Engineer: The chemical problem first. This site mixes acids (E126, E130, E134, D165) with aromatic residues (W132, Y153, Y161, Y163), and a lysine, K172, sits among them. A binder has to answer the charge without giving up contact with the rings. The target is XAC2610-related protein from Paraburkholderia, and the binder is a 73-residue minibinder whose contacts come from two helices and the loop between them.

Target sequence: MRKVTICFVAMLVFHVGGAWCDEVLIKPDISIEGRNLLVKNPKGVEQIISLDHNISLSDVTLESLTFNKFADIKVLDTEGASQKLYKVYLYRPTDGMYVYSKELSDVPCLQVDGKRKELVGACFHESACENWVERYKVTNLGKLSLVEQSGTYCDPTGQTYSYTDKFRNGKKISSTVKPSQ
Starting binder: MTPDEMAVEHLTEAYERKMERVENGELNAERAERKMRTVLRPLMSADVLSDEFKEELEELVEEFVEEFREAQQ

This is the structural model for those sequences.
């Protein structure tokens, strides 16, 4: 039995599941001139974003970091870092400008989980047995709320543990720990 | 080394690795605190450590956390 809830075309697409076309993001036009991102927003507003190093288009990702229809600008920044860091510029609809977000730029290995509408970060192995990953909810203005941290650590004897801690409203609400090998 | 000495050395080494990242701007103090408390976790359950010494380890970690916050300011 087929469910007809949206339109005739959408009915057939629901059989394909979540693999049918991405939501159409409203994206800027981007070009590169040395250290400069030349940005033209969808309304034709022009902006120059200057980096402290030469960049290429392969360093630029256009995706919604706040889970709306507007793409944000995420630029790979490898200067001085032992891990991937990005410079993040969030679309501000009121004036069409892309605004630097220190809070998101400070998240190591920043990635999007579109399925859960969460940001994922901290893809780091600090030592032979210590690593972590964090998950965040994000507001429309780019404010992060921690919802999960997980990873591994060791005790002084070298025994490795894996853990998952979940958070709500800044408070840890659950904790799971188990030995790992 | 005694178990007490091993625990202090373990926490101090974890602190030093995290402080380096805080000083380099790669890790903020709030994240460093969360990770530091995670490393403390198995020590709080270790039967070989006295409850009195576990309290000392907690105080040591509180000092490390204050160091992270100061370094970020």
């Amino acid at each position: 039995m087929r469910k007809v809830t949206i339109c005739f075309v959408a009915m057939l697409v629901f059989h394909v599941g979540g693999a049918w076309c991405d939501e159409v993001l409203i994206k800027p036009d981007i070009s590169i001139e040395g250290r400069n991102l030349l940005v033209k927003n969808p309304k034709g507003v022009e902006q120059i974003i200057s980096l402290d190093h030469n960049i290429s288009l392969s360093d630029v990702t256009l995706e919604s970091l706040t889970f709306n229809k507007f793409a944000d600008i995420k630029v790979l920044d490898t200067e001085g870092a032992s891990q991937k860091l990005y410079k993040v510029y969030l679309y501000r609809p009121t004036d069409g400008m892309y605004v630097y977000s220190k809070e998101l730029s400070d998240v190591p290995c920043l990635q999007v989980d579109g399925k859960r509408k969460e940001l994922v970060g901290a893809c780091f192995h600090e030592s032979a047995c210590e690593n972590w990953v964090e998950r965040y909810k994000v507001t429309n203005l780019g404010k992060l709320s921690l919802v999960e941290q997980s990873g591994t650590y060791c005790d002084p004897t070298g025994q490795t543990y894996s853990y998952t801690d979940k958070f709500r409203n800044g408070k840890k609400i659950s904790s799971t720990v188990k030995p790992s090998q | 080394m005694t178990p007490d000495e091993m625990a202090v050395e373990h926490l101090t080494e974890a602190y030093e690795r995290k402080m380096e990242r805080v000083e380099n701007g790669e890790l903020n103090a709030e994240r460093a605190e969360r990770k530091m408390r995670t490393v403390l976790r198995p020590l709080m359950s270790a039967d070989v450590l006295s409850d009195e010494f576990k309290e000392e380890l907690e105080e040591l970690v509180e000092e490390f956390v204050e160091e992270f916050r100061e370094a970020q300011q």

Analyst: One caution before we begin. Every structure and every verdict here is computed, resting on how a structure prediction model judged the interface; nothing has been measured. The starting binder is the first incumbent. It sets a row of basic residues, R17, K18, R21, R31, R34 and K35, against the target's acids.

Engineer: The first variant is M6→A + R34→L + K35→R + R41→K. In the incumbent, M6 on helix 1 packs against target P156. The rest are on helix 2: R34 and K35 both form salt bridges with target E134, and R41 pairs with D165, hydrogen-bonds to S175 and lies near K172, a like charge. Is this variant predicted to bind worse than the incumbent?

Analyst: Yes, far worse by prediction, so the incumbent stays. The model no longer places the binder with confidence, so there are no new contacts to read. With four mutations made together, the loss can't be pinned on any one.

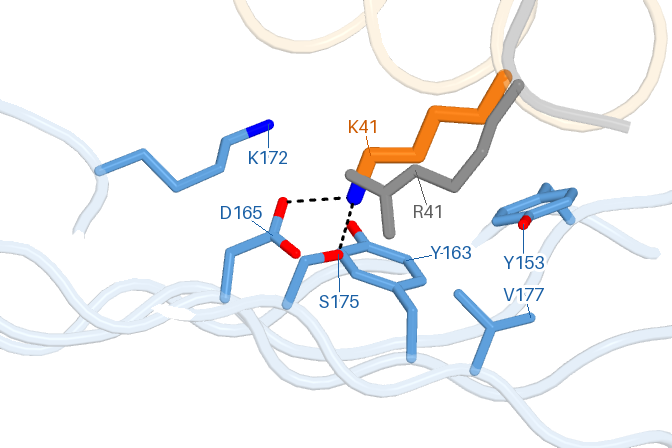
Close-up of R41→K near target residues Y153, D165, K172 and S175, with the old side chain gray, the new one orange and the target's residues blue. Throughout, dashed lines are the polar contacts of just the one model drawn; only those that persist from model to model count as bonds in the text.

Engineer: Next is R41→Q alone. The arginine packs on target Y153, pairs with D165 and hydrogen-bonds to S175, but has K172 close by. Does losing its charge make this a weaker binder in the model's view?

Analyst: No, a stronger one, the model predicts, and this variant becomes the incumbent. Q41 gives up those contacts and hydrogen-bonds to K172 instead. Elsewhere, R31 gains packing on P108 and W132, while R17, K18 and R21 each lose a contact around F124 and E126. A likely reason is that a neutral side chain ends the repulsion between two positive charges.

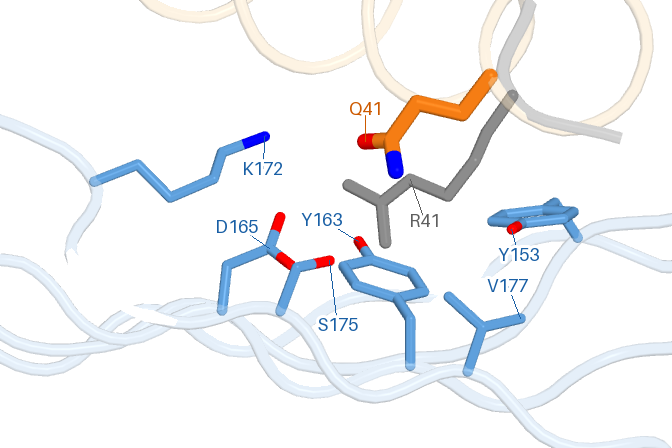
Close-up of R41→Q near target residues Y153, D165, K172 and S175.

Engineer: Now R31→D, on helix 2. R31 forms a salt bridge with target E134, hydrogen-bonds to Y136 and to the backbone of D106, and packs on P108 and W132. Is it correct to say that this variant is predicted to outperform the incumbent?

Analyst: Incorrect; it is predicted to do far worse, and the incumbent stands. No reliable placement survives. The probable cause is charge: an aspartate here would face the acid that the arginine was pairing with.

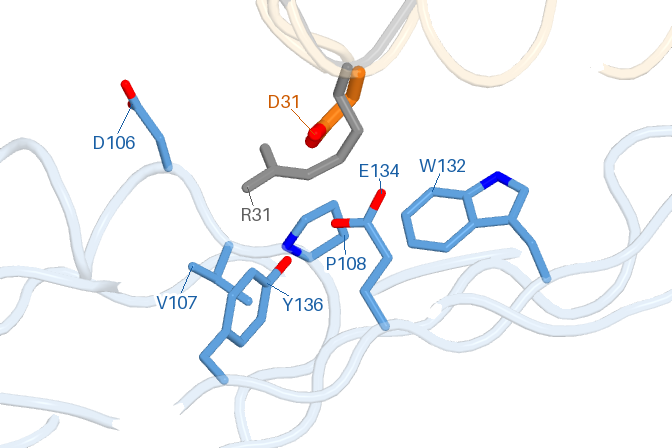
Close-up of R31→D, laid onto the earlier design's pose, near target residues D106, P108, W132, E134 and Y136.

Engineer: Then H10→S + R21→D + E26→S + K35→Q. H10 on helix 1 hydrogen-bonds to the backbone of target C154 and packs on D155 and P156. R21, also on helix 1, pairs with E126. E26, in the loop, makes only slight contact with Q83, L85 and P108. K35 pairs with E134, hydrogen-bonds to Q149 and packs on W132. Would you expect weaker binding than the incumbent's?

Analyst: Yes, much weaker in the model's estimate, and nothing carries forward. Again the binder has no trustworthy position on the target. Two of the mutations remove a positive charge that faces an acid, but this variant alone can't show which change does the damage.

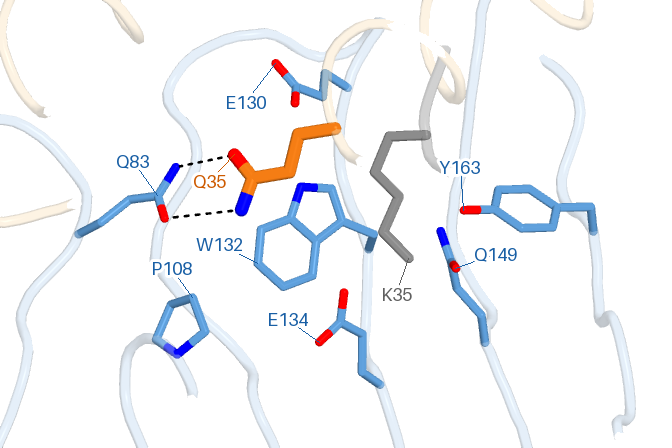
Close-up of K35→Q near target residues W132, E134, Q149 and Y163.

Engineer: Another set of four: H10→N + E26→M + T38→V + V39→A. H10 and E26 are as just described. On helix 2, T38 hydrogen-bonds to target Q149 and packs on Y153 and Y163, while V39 only grazes E130. Is the result predicted to be a weaker binder?

Analyst: No, a stronger one by prediction, and all four mutations go into the new incumbent. N10 keeps the hydrogen bond to C154's backbone and the packing on P156. M26 packs on T78, Q83 and L85, and its backbone hydrogen-bonds to Q83. V38 loses the bond to Q149 but stays on both tyrosines, and A39 lightly touches Y153. The added nonpolar contact in the loop may help, though the four are never separated.

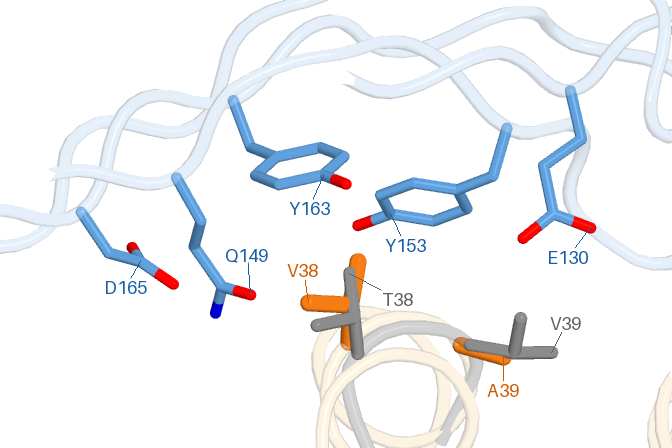
Close-up of T38→V and V39→A near target residues E130, Q149, Y153 and Y163.

Engineer: Back to helix 1 with R17→Y. R17 packs on target S127 and forms a salt bridge with E130. Does the tyrosine variant outperform the incumbent in the predictions?

Analyst: It does not; the prediction puts it far behind, and R17 stays. Y17 makes only glancing contact with S82, H125 and S127, and Q41 loses its hydrogen bond to S175. The likely reason is that tyrosine, being neutral, can't replace the salt bridge to E130.

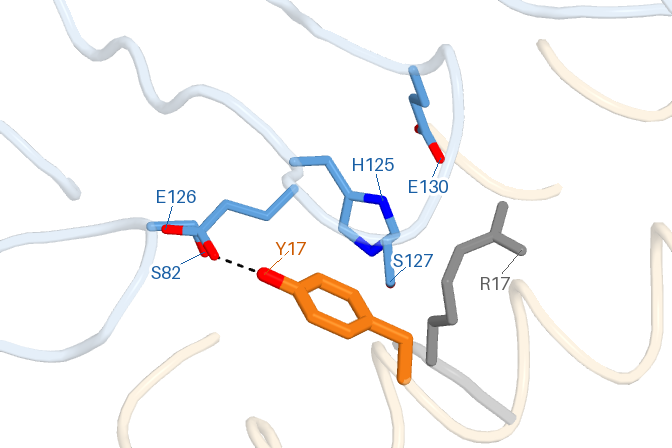
Close-up of R17→Y near target residues S82, H125, S127 and E130.

Engineer: R21→Q is a gentler change, since glutamine is still polar. R21 holds target E126 through a salt bridge. Should this variant rank below the incumbent?

Analyst: Yes, far below, according to the model, so R21 is retained. Q21 still reaches E126, but with a hydrogen bond in place of the salt bridge. That suggests polarity alone is not enough here and that the positive charge matters.

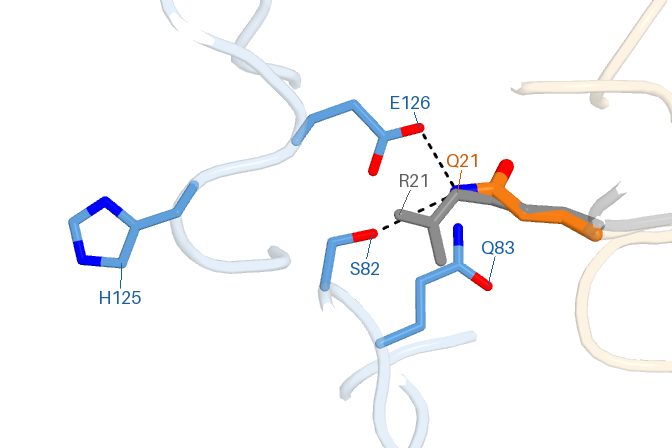
Close-up of R21→Q near target residues S82, Q83, H125 and E126.

Engineer: M6→F offers a larger nonpolar side chain near the start of helix 1, where M6 packs on target P156. Is it predicted to weaken the binder?

Analyst: Yes, and by a wide margin in the prediction; M6 stays. F6 actually touches more of the target, packing on C154, D155 and P156. But N10 loses its hydrogen bond to C154's backbone, and Q41 loses its bond to S175. The bulkier ring may be disturbing its neighbors, so more contact at one position need not mean a better predicted interface.

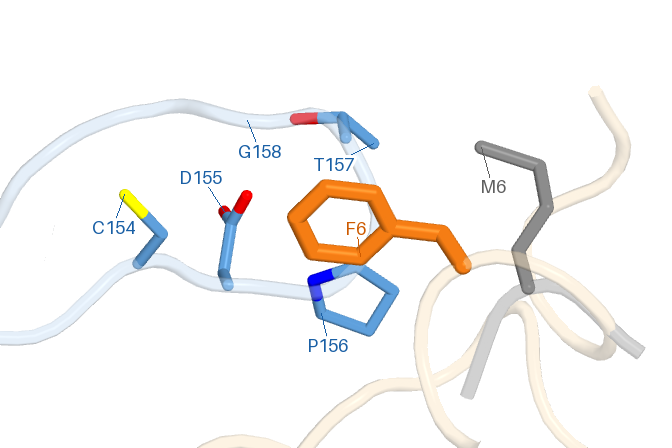
Close-up of M6→F near target residues C154, D155 and P156.

Engineer: K35→Q was part of an earlier set, and here it stands alone. K35 pairs with target E134, hydrogen-bonds to Q149 and packs on W132 and E134. Is this variant predicted to be ahead of the incumbent?

Analyst: No, it is predicted to be far behind, and K35 remains. Q35 keeps only the packing on W132, and N10 loses its packing on P156. Losing the charge that answers E134 is the simplest explanation. It also suggests that this mutation could have been enough to sink the earlier set.

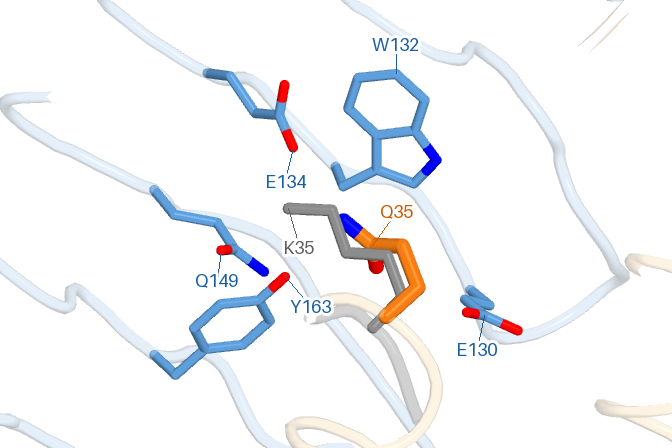
Close-up of K35→Q near target residues W132, E134 and Q149.

Engineer: K35→H tests the same lysine with a ring that can still hydrogen-bond. Is it expected to bind worse than the incumbent?

Analyst: Yes, worse, though the predicted drop is not as severe as with glutamine. The incumbent is unchanged. H35 packs on W132 and hydrogen-bonds to E134 and Y163, but the salt bridge and the contact with Q149 are gone. Histidine is mostly uncharged at neutral pH, so it probably answers the acid only in part.

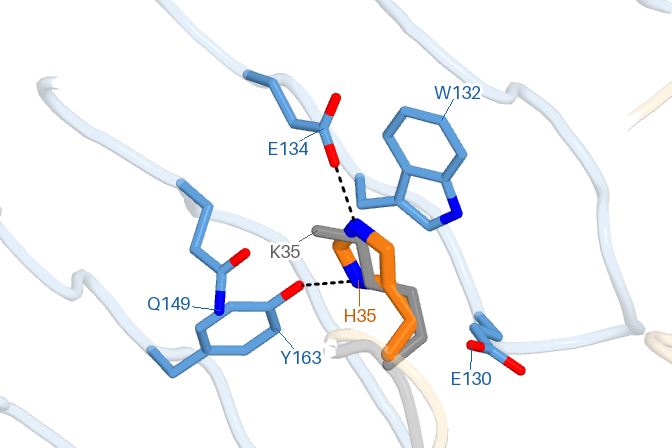
Close-up of K35→H near target residues W132, E134, Q149 and Y163.

Engineer: In the loop, M26→L swaps one nonpolar side chain for another. M26 packs on target T78, Q83 and L85, and its backbone hydrogen-bonds to Q83. Is the swap predicted to weaken binding?

Analyst: No, predicted binding is essentially unchanged, and the incumbent keeps M26. L26 retains the backbone hydrogen bond but loses the listed packing. The contacts alone don't explain why that costs nothing; perhaps the side chain's exact shape matters little here.

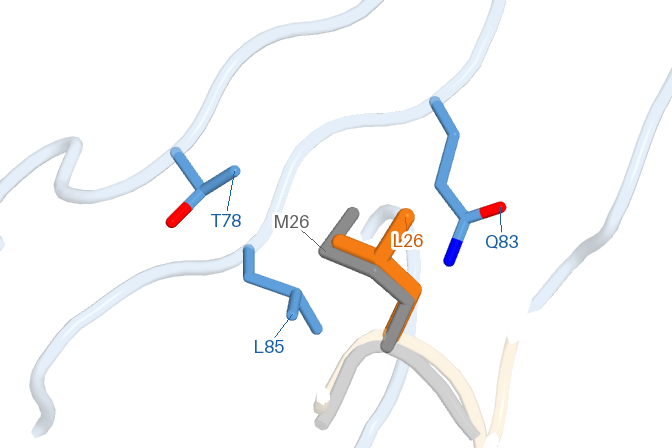
Close-up of M26→L near target residues T78, Q83 and L85.

Engineer: R34→V puts a small nonpolar residue on helix 2. R34 forms a salt bridge with target E134 and packs on L146. Is valine predicted to improve on the incumbent?

Analyst: No; the model ranks it far lower, and R34 stays. The predicted pose is too uncertain to list new contacts. Valine has no charge to offer E134, which is the likely problem.

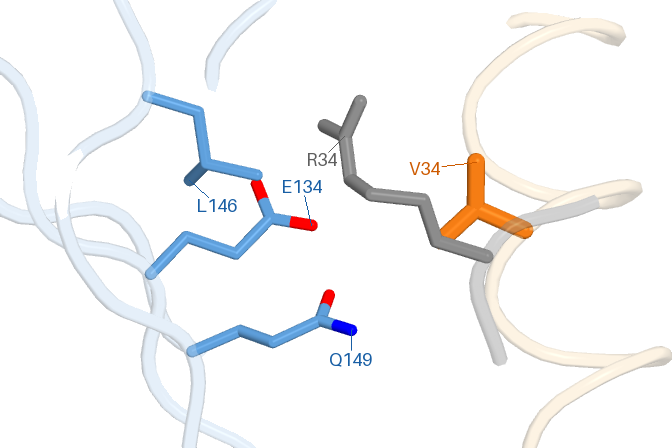
Close-up of R34→V near target residues E134, L146 and Q149.

Engineer: Now M6→Q + E13→D + R21→L + K35→M. M6 packs on target P156, R21 pairs with E126, and K35 pairs with E134 and bonds to Q149. E13, on helix 1, has no steady contact. Is this variant a worse binder than the incumbent in the model's view?

Analyst: Yes, far worse as predicted, so none of it is kept. Q6 hardly meets P156, L21 packs on F124, M35 keeps only W132, and N10 loses its contacts with C154 and P156. The set can't be divided, but two salt bridges disappear at positions where glutamine alone was already predicted to be costly.

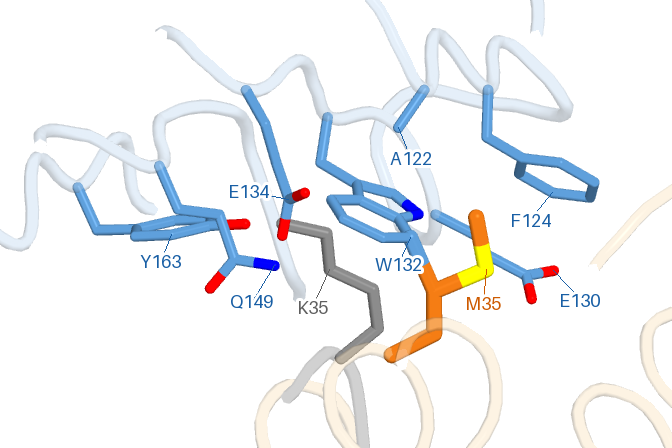
Close-up of K35→M near target residues F124, W132, E134 and Q149.

Engineer: P42→I, on helix 2, replaces a proline that packs on target Y153. Does that make a weaker binder, by prediction?

Analyst: No, a stronger one by the model's reckoning, and it becomes the incumbent. I42 packs on both Y153 and Y161. N10 and A14 also gain contact with Y153, while V38 gives its own up. The larger nonpolar side chain probably covers the tyrosines better.

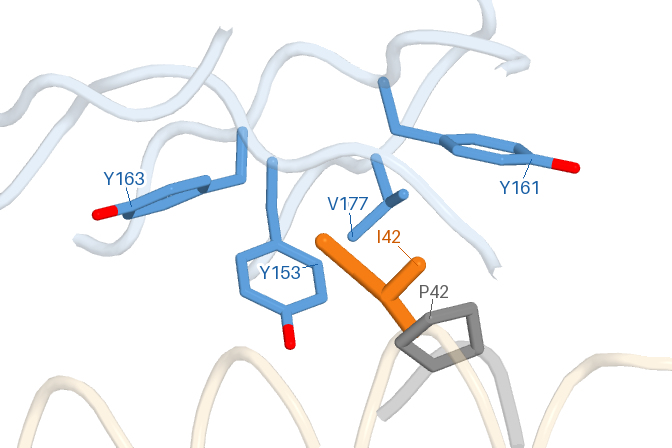
Close-up of P42→I near target residues Y153, Y161 and Y163.

Engineer: And E9→D, on helix 1, where E9 has no steady contact with the target. Is it predicted to outperform the incumbent?

Analyst: No, the two are predicted to be on par, so E9 stays. D9 makes no steady contact either. The charge is the same and the target is out of reach, which fits the lack of effect.

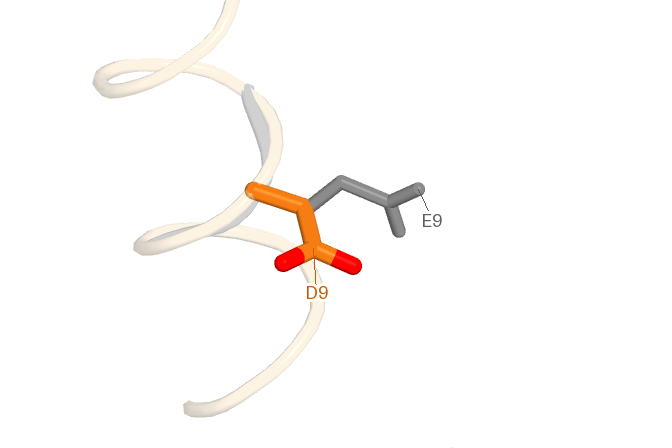
Close-up of E9→D, where no target residue is close enough to be drawn.

Engineer: Which design stands at the end, and what separates it from the start?

Analyst: The P42→I variant. It carries H10→N, E26→M, T38→V, V39→A, R41→Q and P42→I, and is predicted to bind far better than the starting binder.

Best design: MTPDEMAVENLTEAYERKMERVENGMLNAERAERKMRVALQILMSADVLSDEFKEELEELVEEFVEEFREAQQ

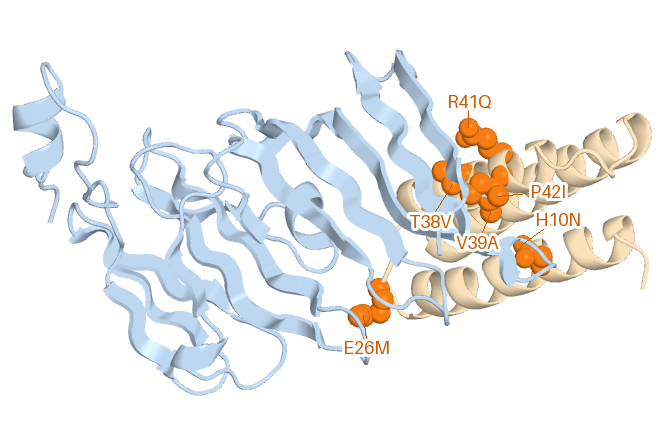
The whole complex, with the target pale blue, the binder pale orange and the side chains that differ from the start shown as orange spheres.

Engineer: So what does this target want from a binder?

Analyst: The predictions favor positive charge facing the acids: R17 toward E130, R21 toward E126, and R31, R34 and K35 toward E134. Each single change that removed one of these charges was predicted to hurt, even when a hydrogen bond remained. K18 also pairs with E126 and E130, but it was never varied.

Near K172 the preference reverses, and neutral Q41 is favored over arginine. Around the tyrosines, nonpolar contact suits the site, with I42 favored over proline. M6 fits beside P156, and phenylalanine there looks too disruptive. The loop accepts methionine or leucine at position 26. N10, V38 and A39 belong to the best design, but they arrived together with M26, so their separate worth is unknown.

What to avoid, going by the predictions, is an acid at position 31, neutral replacements for the basic residues that face acids, and the assumption that a bigger side chain always improves predicted binding.